Mutating a minibinder against sarcosine oxidase subunit gamma

The target is sarcosine oxidase subunit gamma from Povalibacter.

Target sequence: MSATLQQVVNLARIGFKGPNAAAWLGEQGIPLPERANSWCVTGDDEQDICVRLGASEFLLERGDGNALRKLQAEIAAHIPGVYPVLREDCAFVIAGDAADDVLAQMCNVNFAALRAEAREAVMTLMIGVAVTVVPQGNAAQRRYRLWCDPTFGDYVWSSLNEVAGPYLIDTKSPGGAR

Starting binder sequence: RSPFDYFDPRDPEDREMHLLFLRLNRILRENPDASEEELFELLREQNPDFTPEEFKKLYRLFRELRREFPDYFRRR

Predicted structure:
Amino acid sequence: MSATLQQVVNLARIGFKGPNAAAWLGEQGIPLPERANSWCVTGDDEQDICVRLGASEFLLERGDGNALRKLQAEIAAHIPGVYPVLREDCAFVIAGDAADDVLAQMCNVNFAALRAEAREAVMTLMIGVAVTVVPQGNAAQRRYRLWCDPTFGDYVWSSLNEVAGPYLIDTKSPGGAR
Amino acid sequence: RSPFDYFDPRDPEDREMHLLFLRLNRILRENPDASEEELFELLREQNPDFTPEEFKKLYRLFRELRREFPDYFRRR
Repeated sequence: MSATLQQVVNLARIGFKGPNAAAWLGEQGIPLPERANSWCVTGDDEQDICVRLGASEFLLERGDGNALRKLQAEIAAHIPGVYPVLREDCAFVIAGDAADDVLAQMCNVNFAALRAEAREAVMTLMIGVAVTVVPQGNAAQRRYRLWCDPTFGDYVWSSLNEVAGPYLIDTKSPGGAR
Repeated sequence: RSPFDYFDPRDPEDREMHLLFLRLNRILRENPDASEEELFELLREQNPDFTPEEFKKLYRLFRELRREFPDYFRRR
């Protein structure tokens, strides 16, 4: 069994919440998940996603940071019922056929039972830390995106590396080793 | 109840203890026949200031959690 583990350092991230957030994001041409605790792809790149954290709260993550800055600048015009949320999360990806075994050592959620095609987003505790988890792979190619508060970023990263270490193969970003 | 309830991530000492717990579990999985003394020596290779007294506390907790949560220590 093998795994890859990466710290995501090259994507821009912002949240939006409020009673008009879904309608406003739709007017901006942003695809949105239809239900809470779900996600969808927002562009041509599968790394560009929207996670619906609640009825009126969203997390956007994209490679093109200019697109997110334009959305944020438009809210600065005081659009009623739409509020920006700063998202300085630490973000990680774990993938491979060992990924479920690694996560099982850190969390009570049965990630092996989750299917990426269901487009679920899971908010849970991992080693006692609040995390959001998005399954993006499939049964043949397990892949999970993780977000946590930056206060716990080093702790979560160190713990992931400790547990995944026996399975790691030599594929990492230049900034991911820390 | 779960094994994760034994560590409060807001407490820096608990974060360190949980990391050492995860490390000890990995070392044992890589060295399933290792004695308690061998586990201590393997752990000290990465933690040279780690004392026998600290290891006794960690190992006692580790054995307690293995007894209490056998499903956690099986691969899933």

All structures here are computer models, and every effect on binding is a prediction made by scoring their interfaces.

1. What does p.Arg23Gln/p.Arg75Ser do to the starting binder, the first incumbent? The mutant is inferior by the score. Arg23 in helix 1 forms a salt bridge with target Glu162, and Arg75 in helix 4 forms another with target Asp101. Gln23 still touches Glu162 but has no charge to pair with it, while Ser75 makes no lasting contact. Either lost bridge could account for the decline.

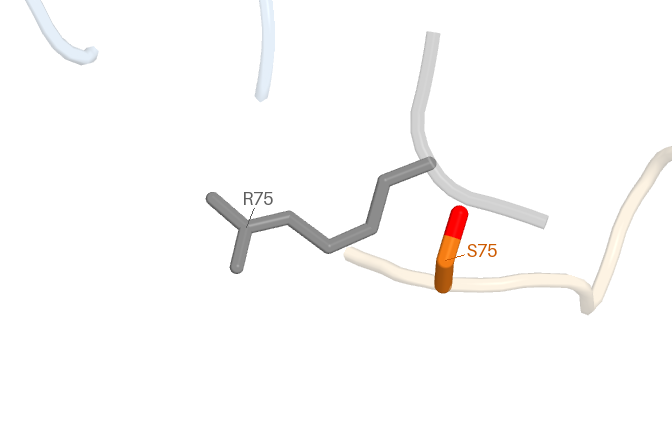
Close-up of p.Arg75Ser, with the old binder laid onto the new pose and no target residue near enough to draw; close-ups show old side chains gray, new ones orange and target residues blue. In every panel, a dashed line is a polar contact in that particular model; only those that persist from model to model count as bonds in the text.

2. How does p.Arg23Phe/p.Arg76Glu compare? By the score, it is inferior to the incumbent. Phe23 rests against target Glu162 without a salt bridge. The binder's terminal Arg76 only grazes target Asp101, and Glu76 has no persistent partner. Binder Tyr72 also loses its hydrogen bond to the target's Gln105 backbone. The missing bridge is a plausible cause, though not an isolated one.

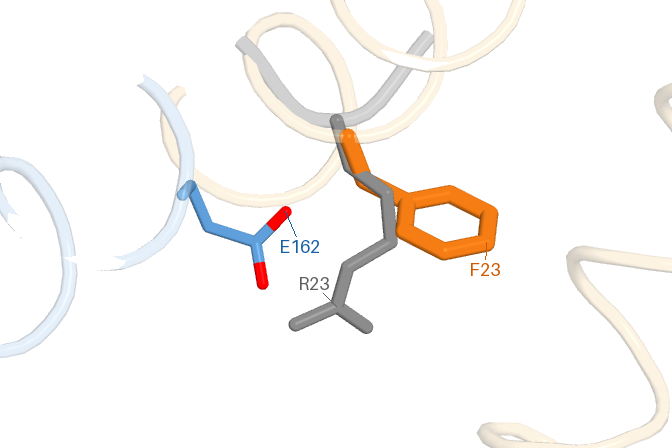
Close-up of p.Arg23Phe with target Glu162.

3. What comes of p.Arg15Gln/p.His18Asn, both in helix 1? The score is essentially unchanged, so the incumbent stays. Gln15 lies against target Tyr155 as the arginine does. Asn18 keeps the histidine's hydrogen bond to Tyr155 but gives up its contact with target Ile127. Smaller polar side chains seem acceptable here while Tyr155 stays engaged.

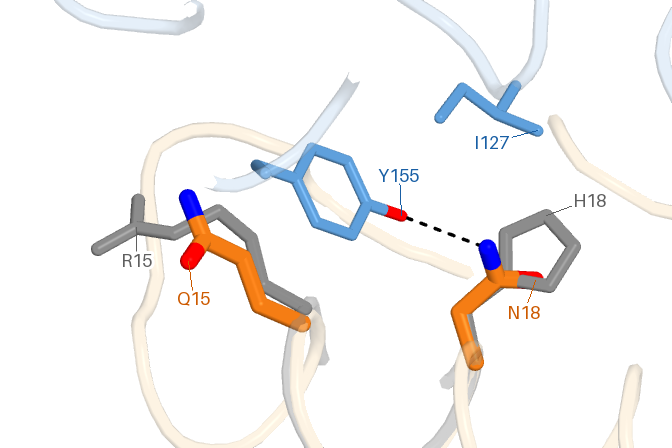
Close-up of p.His18Asn and p.Arg15Gln with target Ile127 and Tyr155.

4. Does p.Tyr72Arg, in helix 4, make a difference? Mutant and incumbent are about level by the score, and the mutation is not kept. Tyr72 touches target Gln105 and hydrogen-bonds to its backbone. Arg72 instead reaches the adjoining target loop, bonding to Asn108 and the backbone of Cys107. One set of polar contacts apparently substitutes for the other.

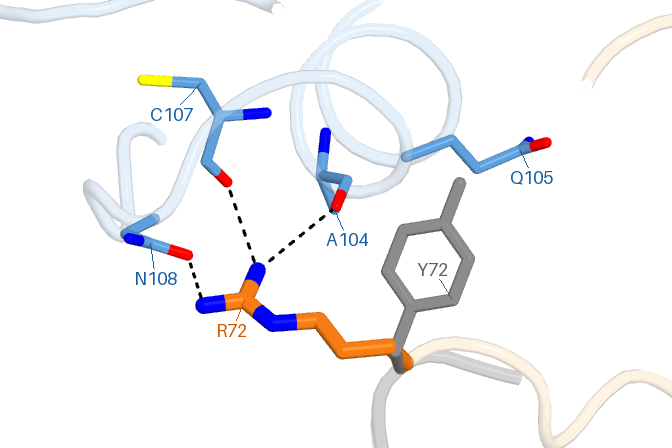
Close-up of p.Tyr72Arg with target Ala104, Gln105, Cys107 and Asn108.

5. What happens with p.Arg23Asp/p.Arg76Met? This mutant is far inferior by the score. The model cannot place it reliably, so its new contacts are unknown. Aspartate puts a negative charge where Arg23 pairs with target Glu162, making repulsion a reasonable suspicion. An effect of Met76, which replaces a light contact with target Asp101, cannot be excluded.

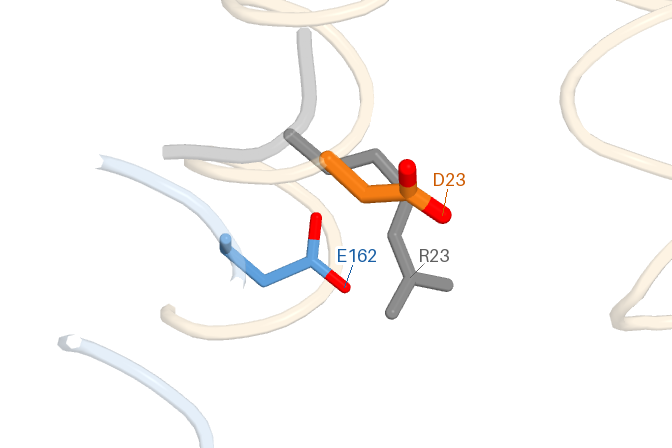
Close-up of p.Arg23Asp with target Glu162.

6. How does the binder fare with p.His18Phe? It is inferior to the incumbent by the score. Phe18 contacts both Ile127 and Tyr155 of the target, but its ring cannot make the histidine's hydrogen bond to Tyr155. Binder Phe4 also loses contact with target Gln105, Cys107 and Asn108. The results so far suggest that position 18 benefits from a polar group.

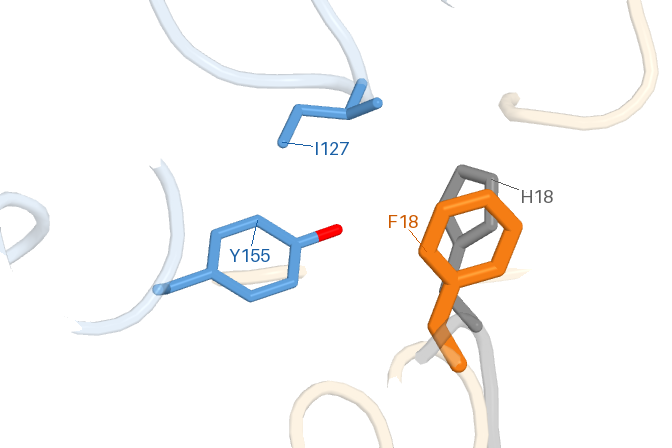
Close-up of p.His18Phe with target Ile127 and Tyr155.

7. What is the effect of p.Pro9Val/p.Arg15Val? The score rates the mutant far inferior. Val9, in the binder's opening loop, touches the same target residues as the proline: Gly128, Val129, Phe152 and Tyr155. Val15 still meets Tyr155. Contacts at these two positions therefore do not explain the drop. Proline may hold the loop in shape, and valine is a poor helix former, but neither idea is tested separately.

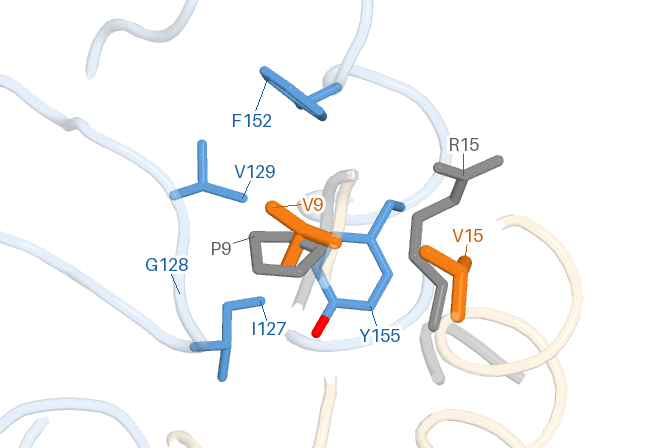
Close-up of p.Pro9Val and p.Arg15Val with target Ile127, Gly128, Val129, Phe152 and Tyr155.

8. What does p.Arg23Glu do on its own? By the score, it is far inferior to the incumbent. Glu23 remains against target Glu162, turning a salt bridge into a close meeting of two negative charges. This single mutation shows that position 23 matters in the model. It also fits the earlier pattern: mutants with a neutral residue here decline, and those with an acidic one decline much further.

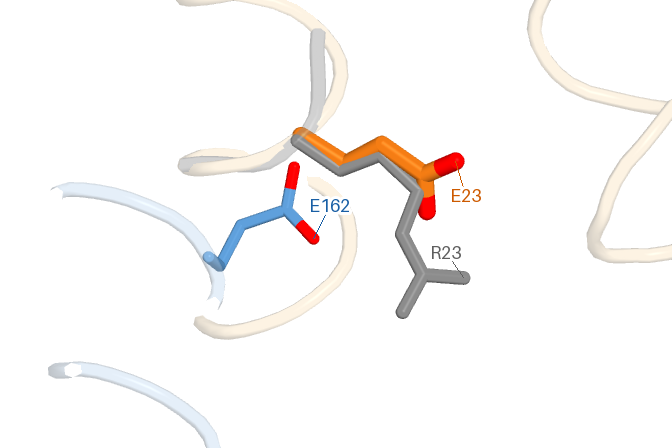
Close-up of p.Arg23Glu with target Glu162.

9. Where does p.Pro9Lys/p.Leu19Arg stand? It comes out far inferior by the score. Lys9 gains a hydrogen bond to the target's Gly128 backbone but loses the proline's contact with Tyr155. In helix 1, Leu19 nestles against target Tyr155, Ser158 and Ser159, whereas Arg19 only skims Tyr155, Ser158 and Glu162. Long, charged side chains probably suit this largely uncharged patch poorly, although the blame cannot be divided between them.

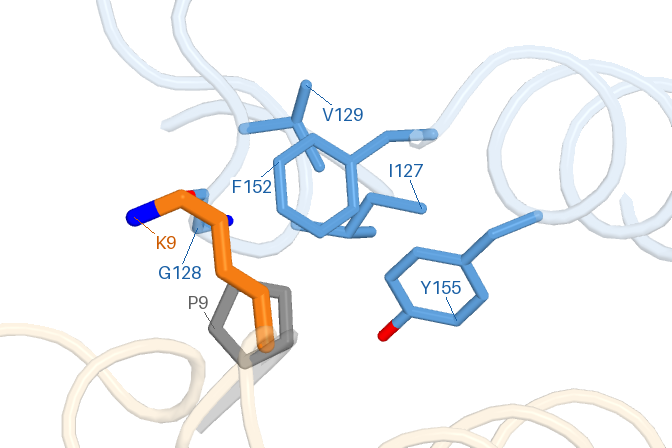
Close-up of p.Pro9Lys with target Ile127, Gly128, Val129, Phe152 and Tyr155.

10. What follows from adding a hydroxyl with p.Phe4Tyr, in the opening loop? The result is inferior by the score. Phe4 lies along the target from Gln105 to Asn108. Tyr4 adds hydrogen bonds to the backbone of Gln105, Met106 and Cys107, and trades the Asn108 contact for Ile127. These contacts offer no clear reason for the decline; perhaps burying the hydroxyl costs more than its bonds repay.

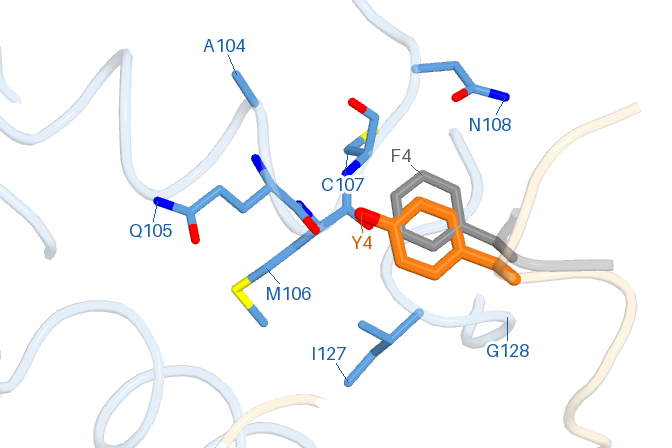
Close-up of p.Phe4Tyr with target Ala104 through Asn108, Ile127 and Gly128.

11. Does the isomer swap p.Leu19Ile matter? The score shows no real change, and leucine stays. Ile19 keeps the contact with target Tyr155 but loses those with Ser158 and Ser159. A hydrophobic side chain of this size seems sufficient, even without touching the serines.

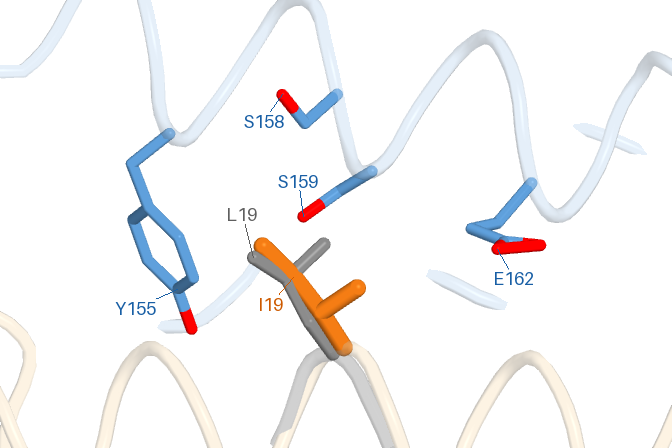
Close-up of p.Leu19Ile with target Tyr155, Ser158, Ser159 and Glu162.

12. How does p.Arg15Gln/p.Tyr72Phe turn out? It is superior by the score and becomes the incumbent, carrying both mutations forward. Gln15 preserves the contact with target Tyr155. Phe72 gives up the hydrogen bond to the target's Gln105 backbone and only brushes Ala104, Gln105, Cys107 and Asn108. Binder Phe4 exchanges target Asn108 for Ile127, as it also does in less successful mutants. The gain is not evident from the contacts, and neither mutation can claim it alone.

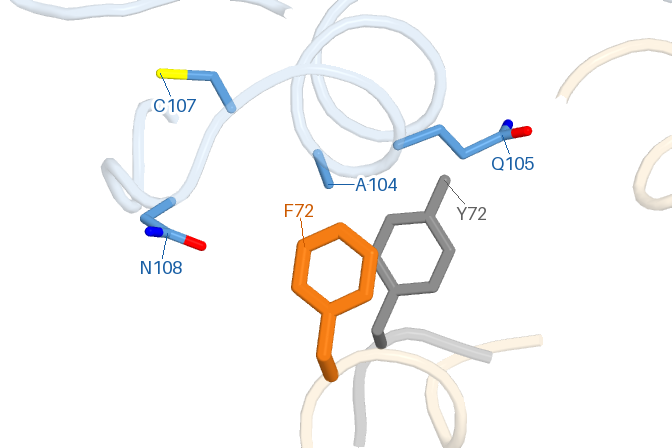
Close-up of p.Tyr72Phe with target Ala104, Gln105, Cys107 and Asn108.

13. What does p.His18Thr do in this new background? The score finds it superior, and it takes over as incumbent. Thr18 retains the hydrogen bond to target Tyr155 and the contact with Ile127, and now also sits snugly against Tyr155. Its hydroxyl and methyl groups plausibly combine the bonding seen with asparagine and the nonpolar contact seen with phenylalanine. Elsewhere, binder Phe72 and the Arg1 backbone engage target Asn108, while binder Arg29 loses a hydrogen bond to target Tyr167.

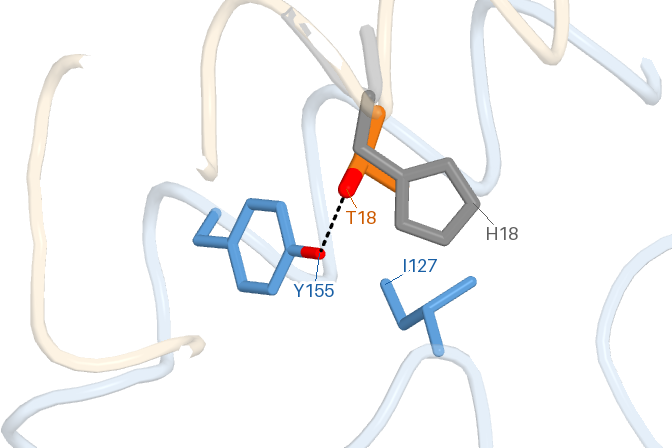
Close-up of p.His18Thr with target Ile127 and Tyr155.

14. What happens when p.Arg10Gly removes a side chain from the opening loop? The mutant roughly ties by the score and is not adopted. Arg10 leans on target Phe152, which Gly10 scarcely reaches. That contact appears to add little to predicted binding.

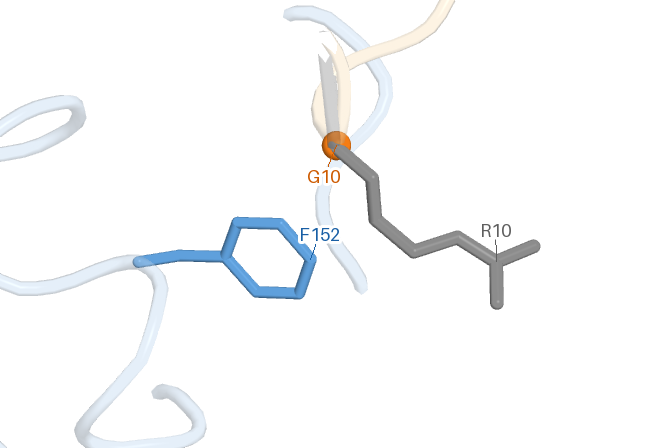
Close-up of p.Arg10Gly with target Phe152.

15. Does p.Glu30Leu/p.Arg76Gln shift the balance? By the score it is comparable, leaving the incumbent in place. Leu30 in helix 1 makes fuller contact with target Pro166 than the glutamate does. In the incumbent, Arg76 hydrogen-bonds to the target backbone at Ala104, Cys107 and Asn108; Gln76 keeps only the Ala104 bond and adds contact with Gln105. The gains and losses may cancel, or may all be minor.

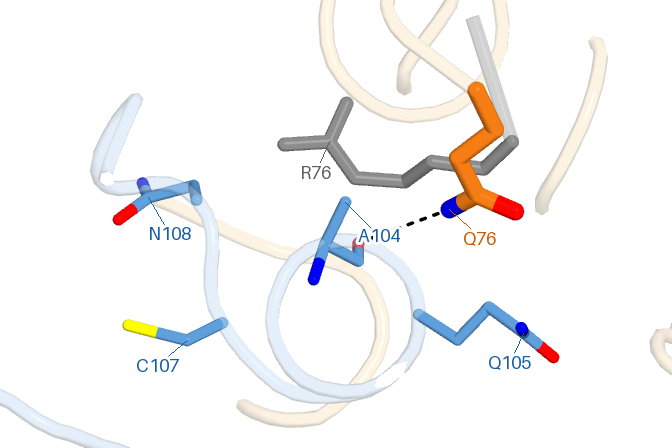
Close-up of p.Arg76Gln with target Ala104, Gln105, Cys107 and Asn108.

16. What about p.Glu30Arg/p.Phe50Gln? It is neither superior nor inferior by the score, and the incumbent remains. Arg30, like the glutamate, just grazes target Pro166. Binder loop position 50 has no regular target partner as either phenylalanine or glutamine. Both sites probably lie too far from the core of the interface to matter much.

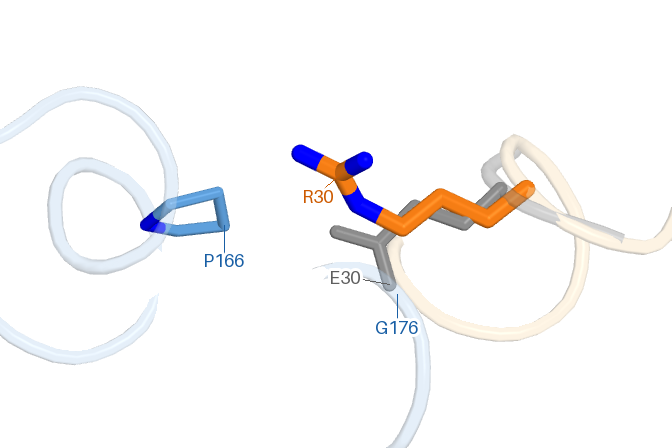
Close-up of p.Glu30Arg with target Pro166 and Gly176.

17. How does helix 1 respond to p.Arg23Gln/p.Arg26Val? The mutant is far inferior to the incumbent by the score. Both arginines form salt bridges with target Glu162, and Arg26 also bonds to its backbone and touches Pro166. Without them the binder shifts: Gln23 meets target Val85, and Val26 meets Leu86 and Glu88. Binder Arg29 loses its salt bridge to target Asp101 as well. The arginine pair likely anchors the pose, though Arg26 is never changed alone.

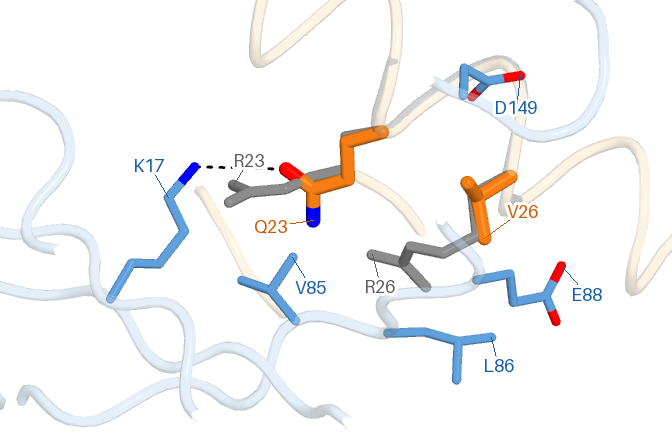
Close-up of p.Arg26Val and p.Arg23Gln with target Lys17, Val85, Leu86, Glu88 and Asp149, the old binder laid onto the new pose.

18. What does the charge reversal p.Glu16Lys in helix 1 bring? The score hardly moves, so Glu16 stays. Neither side chain holds a contact with the target. Unlike at position 23, charge seems unimportant here, presumably because it has no close target partner.

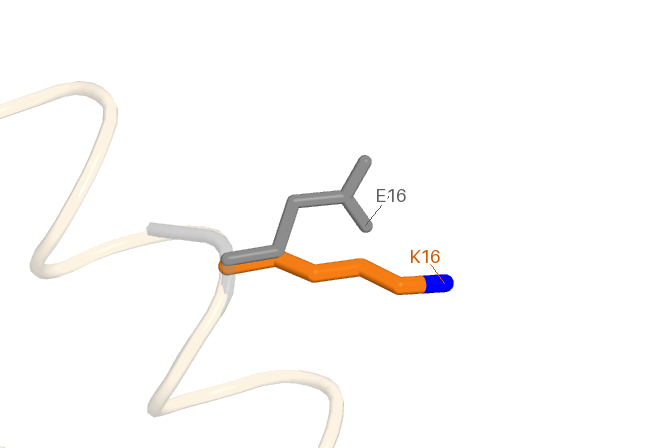
Close-up of p.Glu16Lys, with no target residue near enough to draw.

The best design overall is mutant 13, carrying p.Arg15Gln/p.His18Thr/p.Tyr72Phe. It is superior to the starting binder by the score, and its interface is predicted with confidence.

Final binder sequence: RSPFDYFDPRDPEDQEMTLLFLRLNRILRENPDASEEELFELLREQNPDFTPEEFKKLYRLFRELRREFPDFFRRR

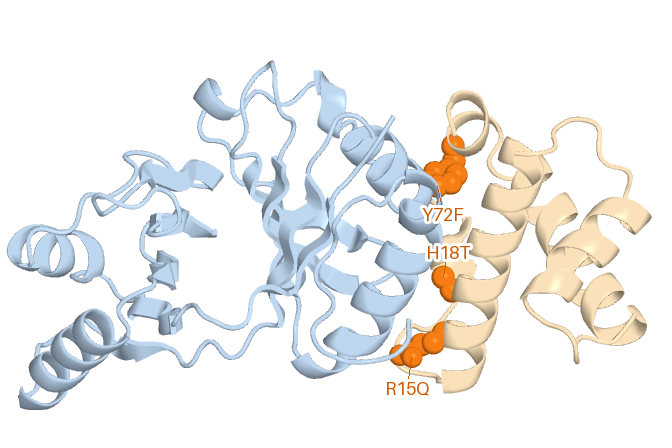
The whole final complex, with the target pale blue, the binder pale orange and side chains that differ from the start as orange spheres.

What does this target want from a binder? The predictions most clearly favor positive charge facing target Glu162, supplied by binder Arg23 alongside Arg26. Around target Ile127 and Tyr155, they favor a small residue at binder position 18 that can both hydrogen-bond and make nonpolar contact, with threonine the best tried. Leucine or isoleucine suits position 19, and the unmutated Leu22 covers target Ser159 and Val163. In the binder's opening loop, phenylalanine is preferred at position 4, against target Met106 and Ile127. Pro9, against target Gly128, Val129 and Phe152, is worth keeping, although it is only ever replaced in double mutants. Binder Gln15 and Phe72 are favored as a pair, while positions 10, 16, 30 and 50 appear tolerant.

The predictions argue against an acidic residue at binder position 23, removing both arginines from beside target Glu162, phenylalanine at position 18, and long charged residues at positions 9 and 19 together. As binder Tyr4 shows, extra hydrogen bonds do not guarantee stronger predicted binding.